Mutations in a nanobody designed against a NifU-like protein

The target was a NifU-like protein from Coxiellaceae.

Target sequence: MNYSKEVLDCFFSVRHSGVLMREHSQIKRGEIGTRDQGYVCKLHVRYELDEIKEAKFQAYGSVLAISACEYVCRWLENKTFKDAKKLTAIHICEKLNLSACETYVALIIERLCKKTLKD

Starting nanobody, numbered sequentially along the chain: EVQLVESGGGLVQAGGSLRLSCAASGSISEIYLQRWYRQAPGKQRELVASILSNGETLYVDSVKGRFTISRDNAENTLYLQMNSLKPEDTAVYYCWDHRWSDNGPDYWGQGTQVTVSS

Structure prediction before any mutation:
Amino acid sequence: MNYSKEVLDCFFSVRHSGVLMREHSQIKRGEIGTRDQGYVCKLHVRYELDEIKEAKFQAYGSVLAISACEYVCRWLENKTFKDAKKLTAIHICEKLNLSACETYVALIIERLCKKTLKD
Amino acid sequence: EVQLVESGGGLVQAGGSLRLSCAASGSISEIYLQRWYRQAPGKQRELVASILSNGETLYVDSVKGRFTISRDNAENTLYLQMNSLKPEDTAVYYCWDHRWSDNGPDYWGQGTQVTVSS
Repeated sequence: MNYSKEVLDCFFSVRHSGVLMREHSQIKRGEIGTRDQGYVCKLHVRYELDEIKEAKFQAYGSVLAISACEYVCRWLENKTFKDAKKLTAIHICEKLNLSACETYVALIIERLCKKTLKD
Repeated sequence: EVQLVESGGGLVQAGGSLRLSCAASGSISEIYLQRWYRQAPGKQRELVASILSNGETLYVDSVKGRFTISRDNAENTLYLQMNSLKPEDTAVYYCWDHRWSDNGPDYWGQGTQVTVSS
């Protein structure tokens, strides 16, 4: 399996794996996937006013799922909700240099992010 | 309570082989990602190899083709087969896993020393 340099950088240098503690007052959480589908991904964001200050994820599944979650967490930090909601699967595909057969993961993680940020 | 216990380290000549083991307690169904890390003297701890719950494996370039990560679910044991060892592989090797939990902690073993002589 030949992953892009960008995918491998995220997979080998995971910095955002984990959970955000409940004592933080403003945390949004989302989850997507099931074990039967072969992946489960959670995204937690802590925010102040309208700005994301910290993002964490937990991911069960493929290298691609973990790498995409890590990338999105890196990208979300210091974004406003308005800007964060602009994330698209195309953005994820371009930044991770995903091949055509890998684009499905970008769609999954885009949906996860939108679920997490929904009011 | 989860405990990870490494074994199988030792002294070996360059070109030789070792097989490291990491015995894990707790339910393996909660384990989503397992890795071996190593820390050479005077260096930061670095990733060596990963194995995912679906069995997929990845290696850093410096060990590709020489090391093999594997696991035995019946014995709750993670392995690192190290072949064609080089002096630069000398390090303390740590197993690590990440489990699905609301508290989300990762777990580390105590480490096992591998020394490769010239």

All structures and outcomes below are model predictions, and none has been tested experimentally.

Trial 1 made Y32->F in CDR1, where the tyrosine hydrogen-bonded to target R35 and lay against target Y60. In this binder, the mutation was predicted to reduce binding, and the parent (the best design so far) was kept. The complex could not be modelled reliably, so a role for the missing hydroxyl was only an inference.

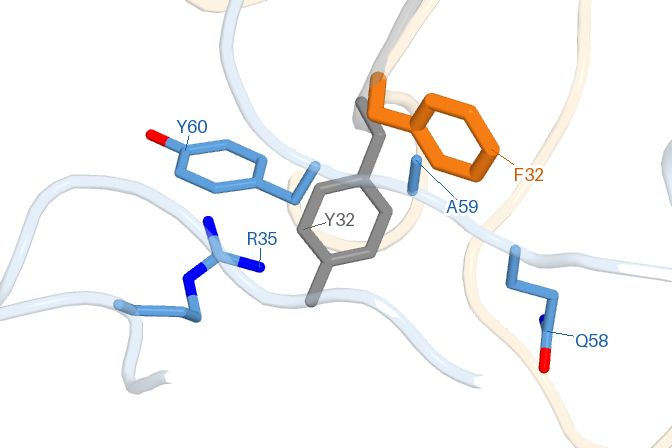
Y32->F near target R35, Q58, A59 and Y60, with the old side chain gray, the new one orange and target residues blue. Here and below, any dashes link polar atoms that lie close in one sampled model; a bond that most other predictions lack is treated as absent in the text.

Trial 2 made R35->T in CDR1, replacing an arginine that hydrogen-bonded to the backbone of target F11. The binder bearing it fell far below the parent in the predictions and was dropped. Its placement on the target was uncertain, but threonine was probably too short to reach that backbone.

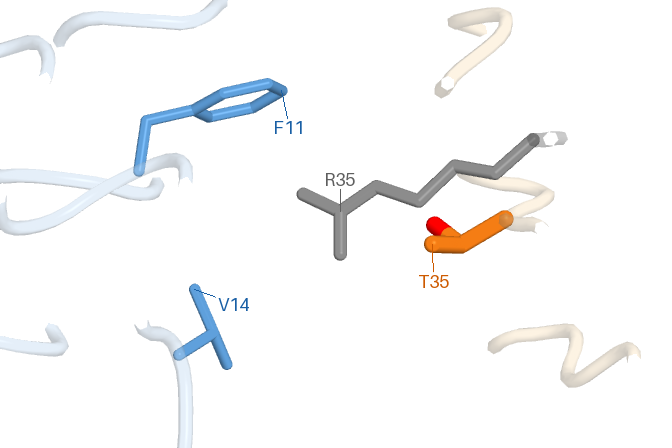
Binder R35->T near target F11 and V14.

Trial 3 made L33->V in CDR1, where the leucine only grazed target F11 and I66. In our computational screen, the mutation was predicted to weaken binding greatly and was discarded. No dependable binding geometry emerged, and the leucine's faint contacts did little to explain so large an effect.

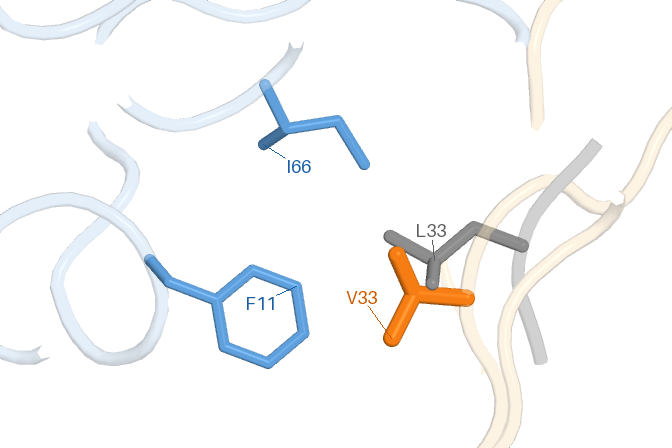
L33->V near target F11 and I66.

Trial 4 made L52->V in CDR2, where the leucine rested against target F11, S62 and V63. Checked in silico, it looked like an upgrade and became the parent. Valine contacted target F11, V63 and I66. Binder S53 gained a hydrogen bond to the target G61 backbone and binder N54 met target G61 and S62, although binder E56 lost its packing against target Y3. The more compact hydrophobic side chain may have let CDR2 settle closer.

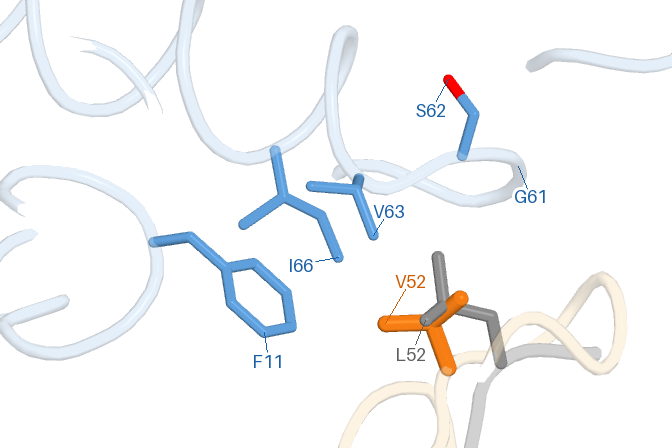
L52->V near target F11, G61, S62, V63 and I66.

Trial 5 made E56->L in CDR2. The glutamate hydrogen-bonded to target Y3 and the backbone of target V63, and also leaned on V63. In this binder, the mutation was predicted to reduce binding sharply and was rejected. The model could not place the binder with confidence, plausibly because a leucine side chain cannot accept hydrogen bonds.

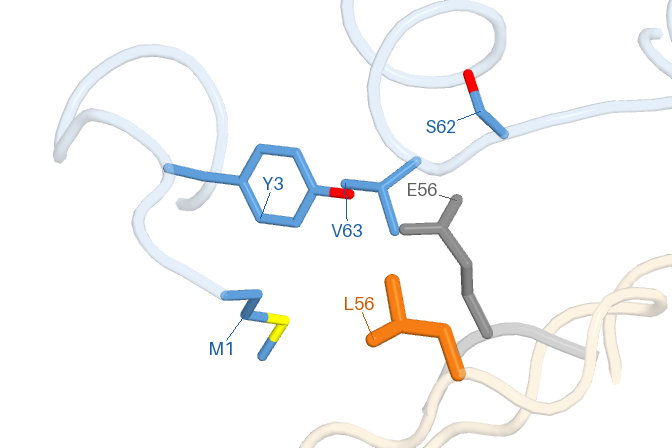
E56->L near target M1, Y3, S62 and V63.

Trial 6 made I31->P at a CDR1 position with no consistent target contact. The binder bearing it far outperformed the parent in the predictions and replaced it. Proline made no lasting contact either, but binder D102 gained a salt bridge to target K42, while binder L58 lost touch with target Y3. The benefit was presumably indirect, perhaps because proline restricted CDR1 to a shape that suited the target.

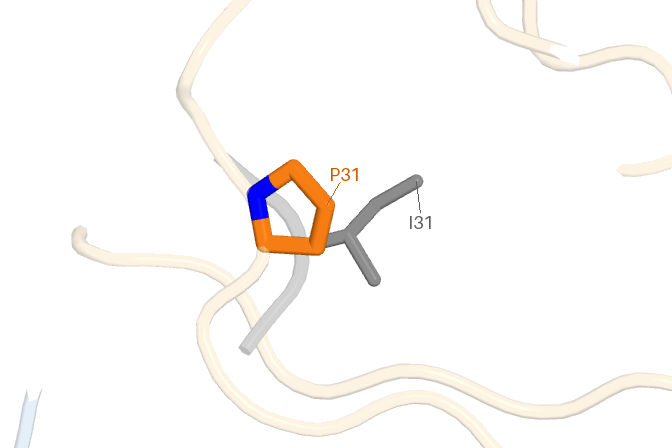
I31->P, with no target residue close enough to be drawn.

Trial 7 made Y32->F on the new parent, whose tyrosine hydrogen-bonded to target S17 and lay along target Q58, A59 and Y60. In our screen, it was predicted to weaken binding greatly and was discarded. Phenylalanine touched only target S17 and A59, and binder L33 lost target I66, although binder L58 regained target Y3. In this setting, the hydroxyl may have held the ring against the target's strand.

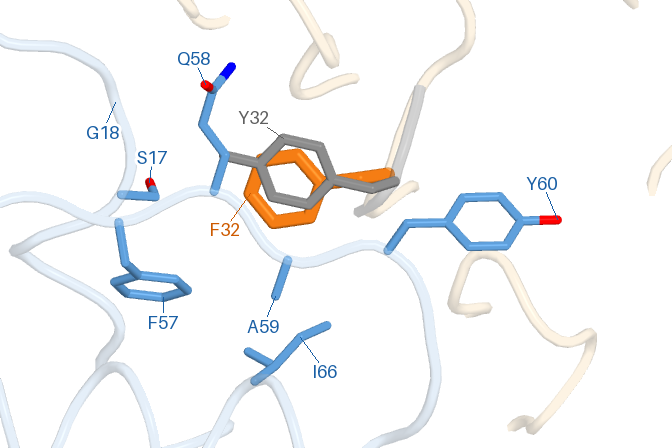
Y32->F near target S17, Q58, A59, Y60 and I66.

Trial 8 made N103->L in CDR3, where the asparagine contacted target M21. Checked in silico, the mutation made little difference and was not retained. Leucine touched the same methionine, suggesting that this loop contact gained little from a more hydrophobic partner.

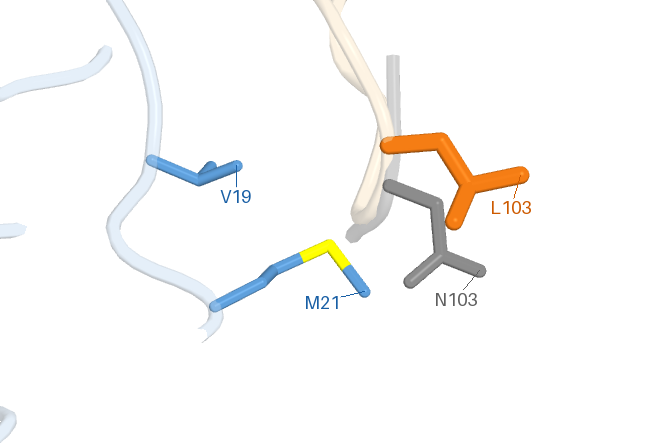
N103->L near target V19 and M21.

Trial 9 made Y32->F/H98->A. Binder Y32 hydrogen-bonded to target S17 and lined target Q58 to Y60, while H98 in CDR3 sat against S17 and bonded to its side chain and backbone. In this binder, the pair was predicted to leave binding about the same, and the parent stayed. Alanine only brushed S17, but phenylalanine kept the strand contacts and added target I66. Binder L33 also reached target V14, and binder R35 reached target F12. Since Y32->F alone had been costly, H98->A apparently offset it, perhaps by making room for the ring.

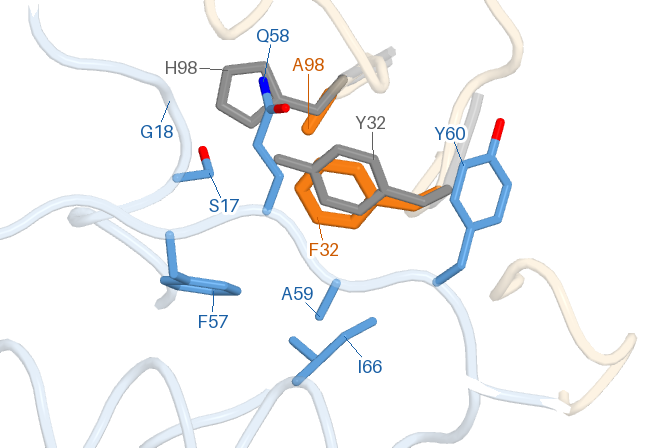
Y32->F/H98->A near target S17, Q58, A59, Y60 and I66.

Trial 10 made Y32->F/D102->R, changing the same tyrosine along with the CDR3 aspartate that formed a salt bridge to target K42. The binder bearing both fell far short of the parent in the predictions and was dropped. Phenylalanine contacted only target Q58 and A59, arginine touched target M21 with no salt bridge, and binder L58 regained target Y3. A positive charge near K42 may have been unfavorable, but Y32->F alone could account for the decline.

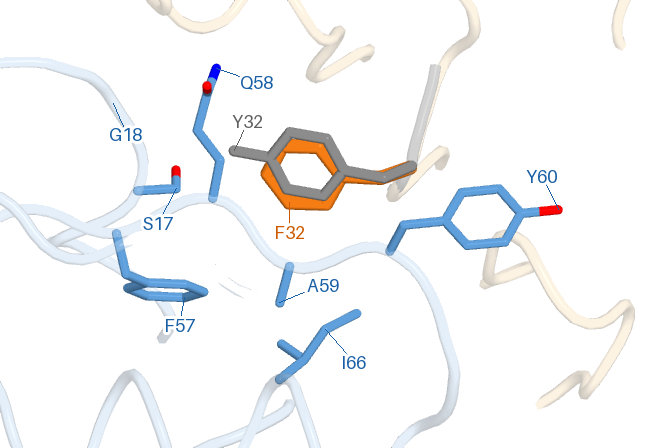
Y32->F near target S17, Q58, A59, Y60 and I66.

Trial 11 made L33->V, with the leucine now seated against target F11 and I66. In our screen, it was predicted to weaken binding greatly and was discarded. Valine kept F11 but lost I66, binder Y32 lost target S17 and Q58, and binder N54 lost its backbone bond to target G61. New contacts from binder R35 to target F12 and binder L58 to target Y3 did not compensate. Leucine's length was probably needed to span F11 and I66.

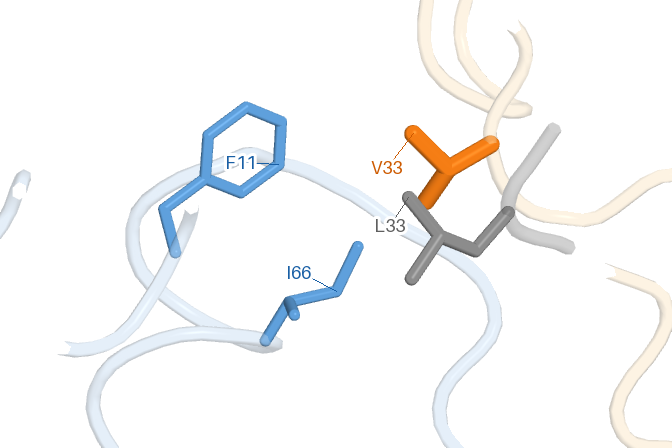
L33->V near target F11 and I66.

Trial 12 made S53->G/H98->A. The CDR2 serine touched target Y60 and hydrogen-bonded to the target G61 backbone, and the histidine bonded to target S17. Checked in silico, the pair looked like an improvement, and both mutations entered the parent. The glycine backbone hydrogen-bonded to target Y60 and the G61 backbone, while alanine made only slight contact with S17. Glycine's flexibility may have helped the backbones meet, but neither mutation was tried alone, so the gain could not be assigned.

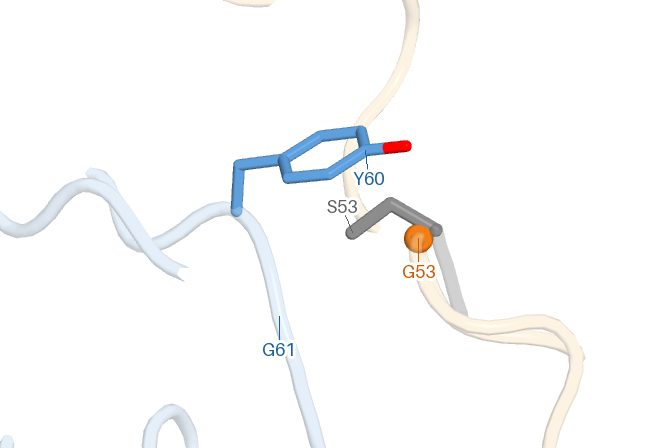
S53->G near target Y60 and G61.

Trial 13 made V52->A/S101->V. Binder V52 nestled among target F11, S62, V63 and I66, and S101 in CDR3 hydrogen-bonded through its backbone to target Q58. In this binder, the pair was predicted to reduce binding severely and was rejected. Alanine lost F11 and only skimmed target G61, S62, V63 and I66. V101 kept the backbone bond, but binder W100 lost target C41. An underfilled hydrophobic patch at binder position 52 was a plausible cause, though the mutations were not separated.

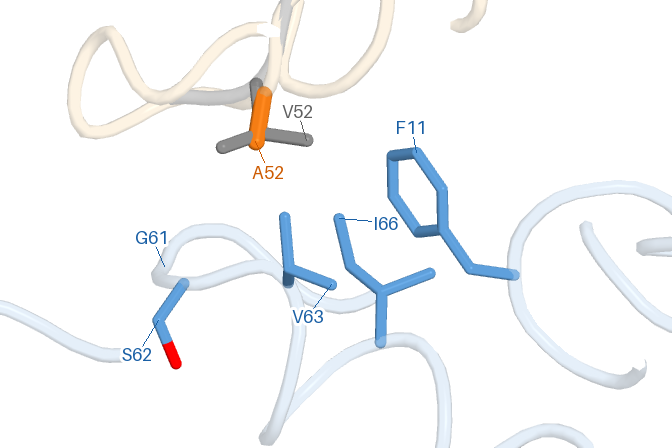
V52->A near target F11, G61, S62, V63 and I66.

Trial 14 made L33->A, replacing the leucine that bridged target F11 and I66. The binder bearing it greatly underperformed the parent in the predictions and was dropped. Alanine lost F11 and scarcely reached I66, and binder W100 lost target C41. As with valine, the side chain seemed too short to engage both target helices.

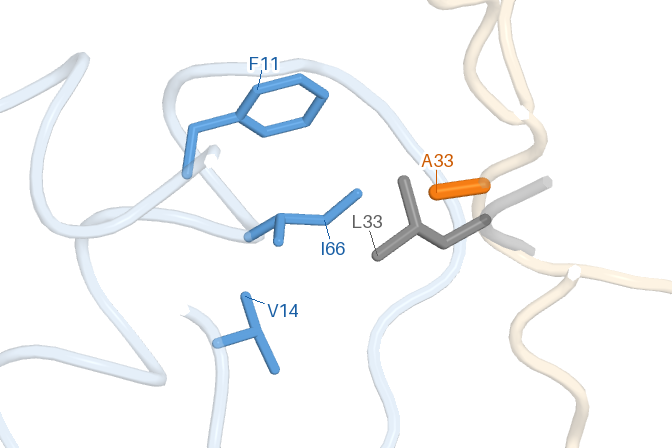
L33->A near target F11, V14 and I66.

Trial 15 made E30->P in CDR1. The glutamate formed a salt bridge with target R35, and both hydrogen-bonded to and rested on target Y60. In our screen, the mutation was predicted to leave binding essentially unchanged and was not retained. Proline kept only a glancing contact with target R35. The lost interactions may have been worth little, or a stiffer loop may have made up for them.

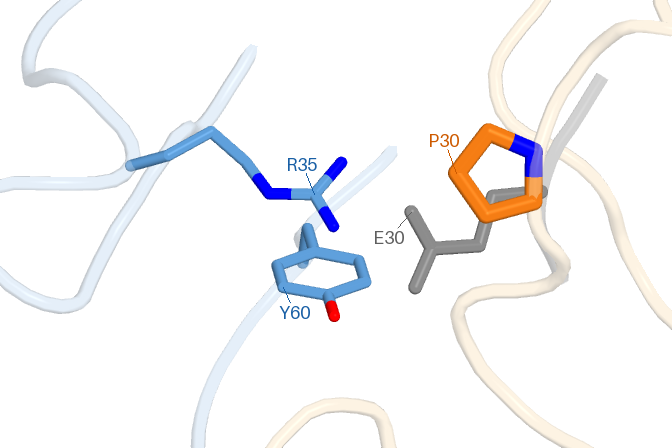
E30->P near target R35 and Y60.

Trial 16 made E56->T, replacing the glutamate that hydrogen-bonded to target Y3 and the target V63 backbone. Checked in silico, it looked like a downgrade and was discarded. Threonine still touched V63 but made neither bond, and binder N54 lost target S62. Together with the leucine result, this suggested that the site needed both polarity and reach.

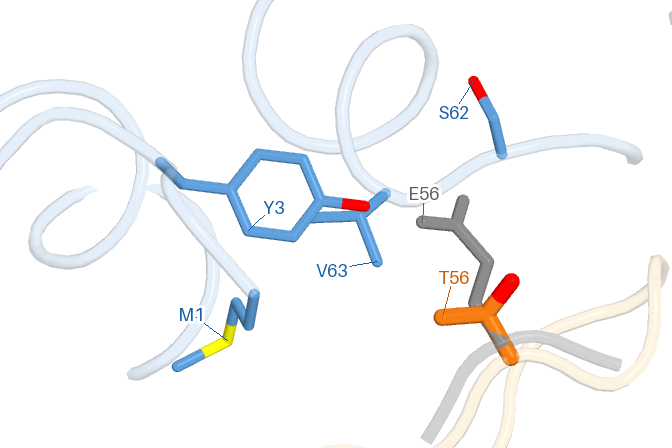
E56->T near target M1, Y3, S62 and V63.

Trial 17 made S50->I in CDR2, where the serine sat against target F11. In this binder, the mutation was predicted to reduce binding greatly and was rejected. No trustworthy model of the complex resulted, though the bulky, branched side chain may have crowded F11.

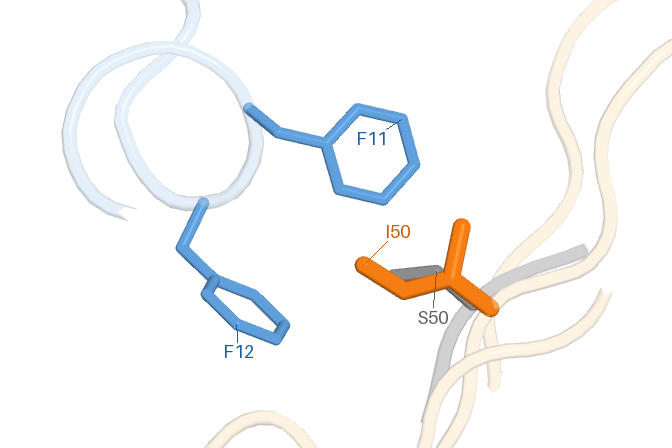
S50->I near target F11 and F12.

Trial 18 made Y59->F in CDR2, where the tyrosine had only marginal contact with target F12. The binder bearing it performed like the parent in the predictions and was not adopted. Phenylalanine made the same faint contact, so the hydroxyl appeared to matter little.

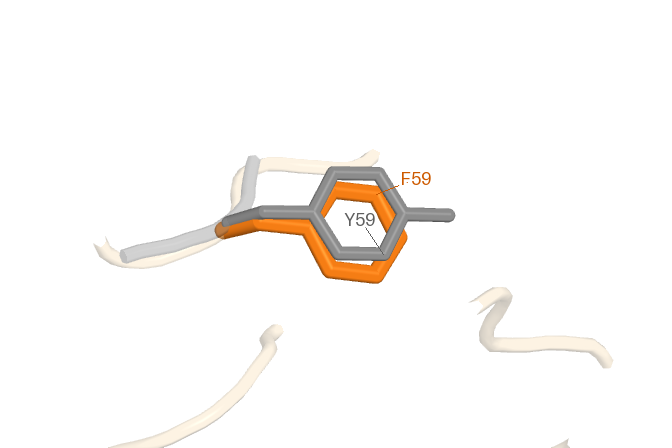
Y59->F, with no target residue close enough to be drawn.

Trial 19 made R35->M, replacing the binder arginine that hydrogen-bonded to the target F11 backbone. In our screen, it was predicted to weaken binding, and the parent was kept. Methionine only brushed target F11 and V14. Binder Y32 gained a bond to the target F57 backbone, but binder W100 lost target C41 and binder S101 lost its bond to target Q58. With the threonine result, this pointed to a need for a long hydrogen-bond donor.

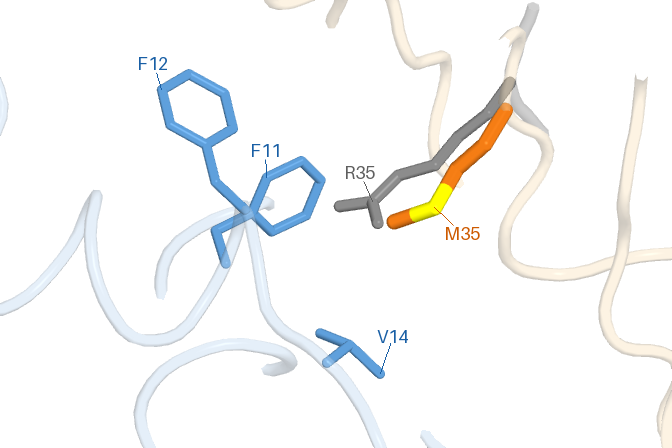
Binder R35->M near target F11, F12 and V14.

The best design came from trial 12 and carried I31->P/L52->V/S53->G/H98->A. It was predicted to bind far better than the starting nanobody, and its interface was modelled with confidence.

Final sequence: EVQLVESGGGLVQAGGSLRLSCAASGSISEPYLQRWYRQAPGKQRELVASIVGNGETLYVDSVKGRFTISRDNAENTLYLQMNSLKPEDTAVYYCWDARWSDNGPDYWGQGTQVTVSS

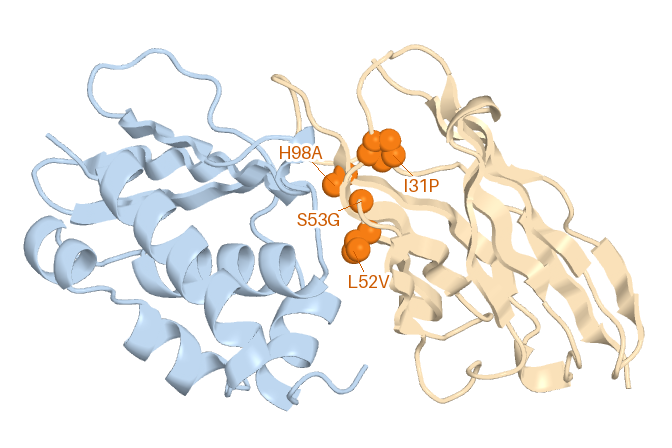
The final complex, with the target pale blue, the binder pale orange and side chains that differ from the start as orange spheres.

Overall, the predictions favored closely fitted side chains over the hydrophobic surface formed by target F11, F12, V63 and I66. This meant leucine at binder position 33 rather than anything shorter, valine at 52, and a small serine at 50 rather than isoleucine. Binder L47 and L58 also covered this surface, and W100 lay across target V40, C41, K42, Q58 and A59, but none of these binder residues was varied.

The predictions also favored long polar side chains at binder positions 35 and 56: arginine for the target F11 backbone, and glutamate for target Y3 and the V63 backbone. Shorter or nonpolar replacements were disfavored at both. Tyrosine was preferred at binder position 32, against target Q58 to Y60, with phenylalanine tolerated only alongside H98->A. Proline at binder position 31 helped without touching the target, and glycine at 53, bonding to target Y60 and G61, was favored together with alanine at 98. Binder positions 30, 59 and 103 tolerated the substitutions tried but gained nothing from them.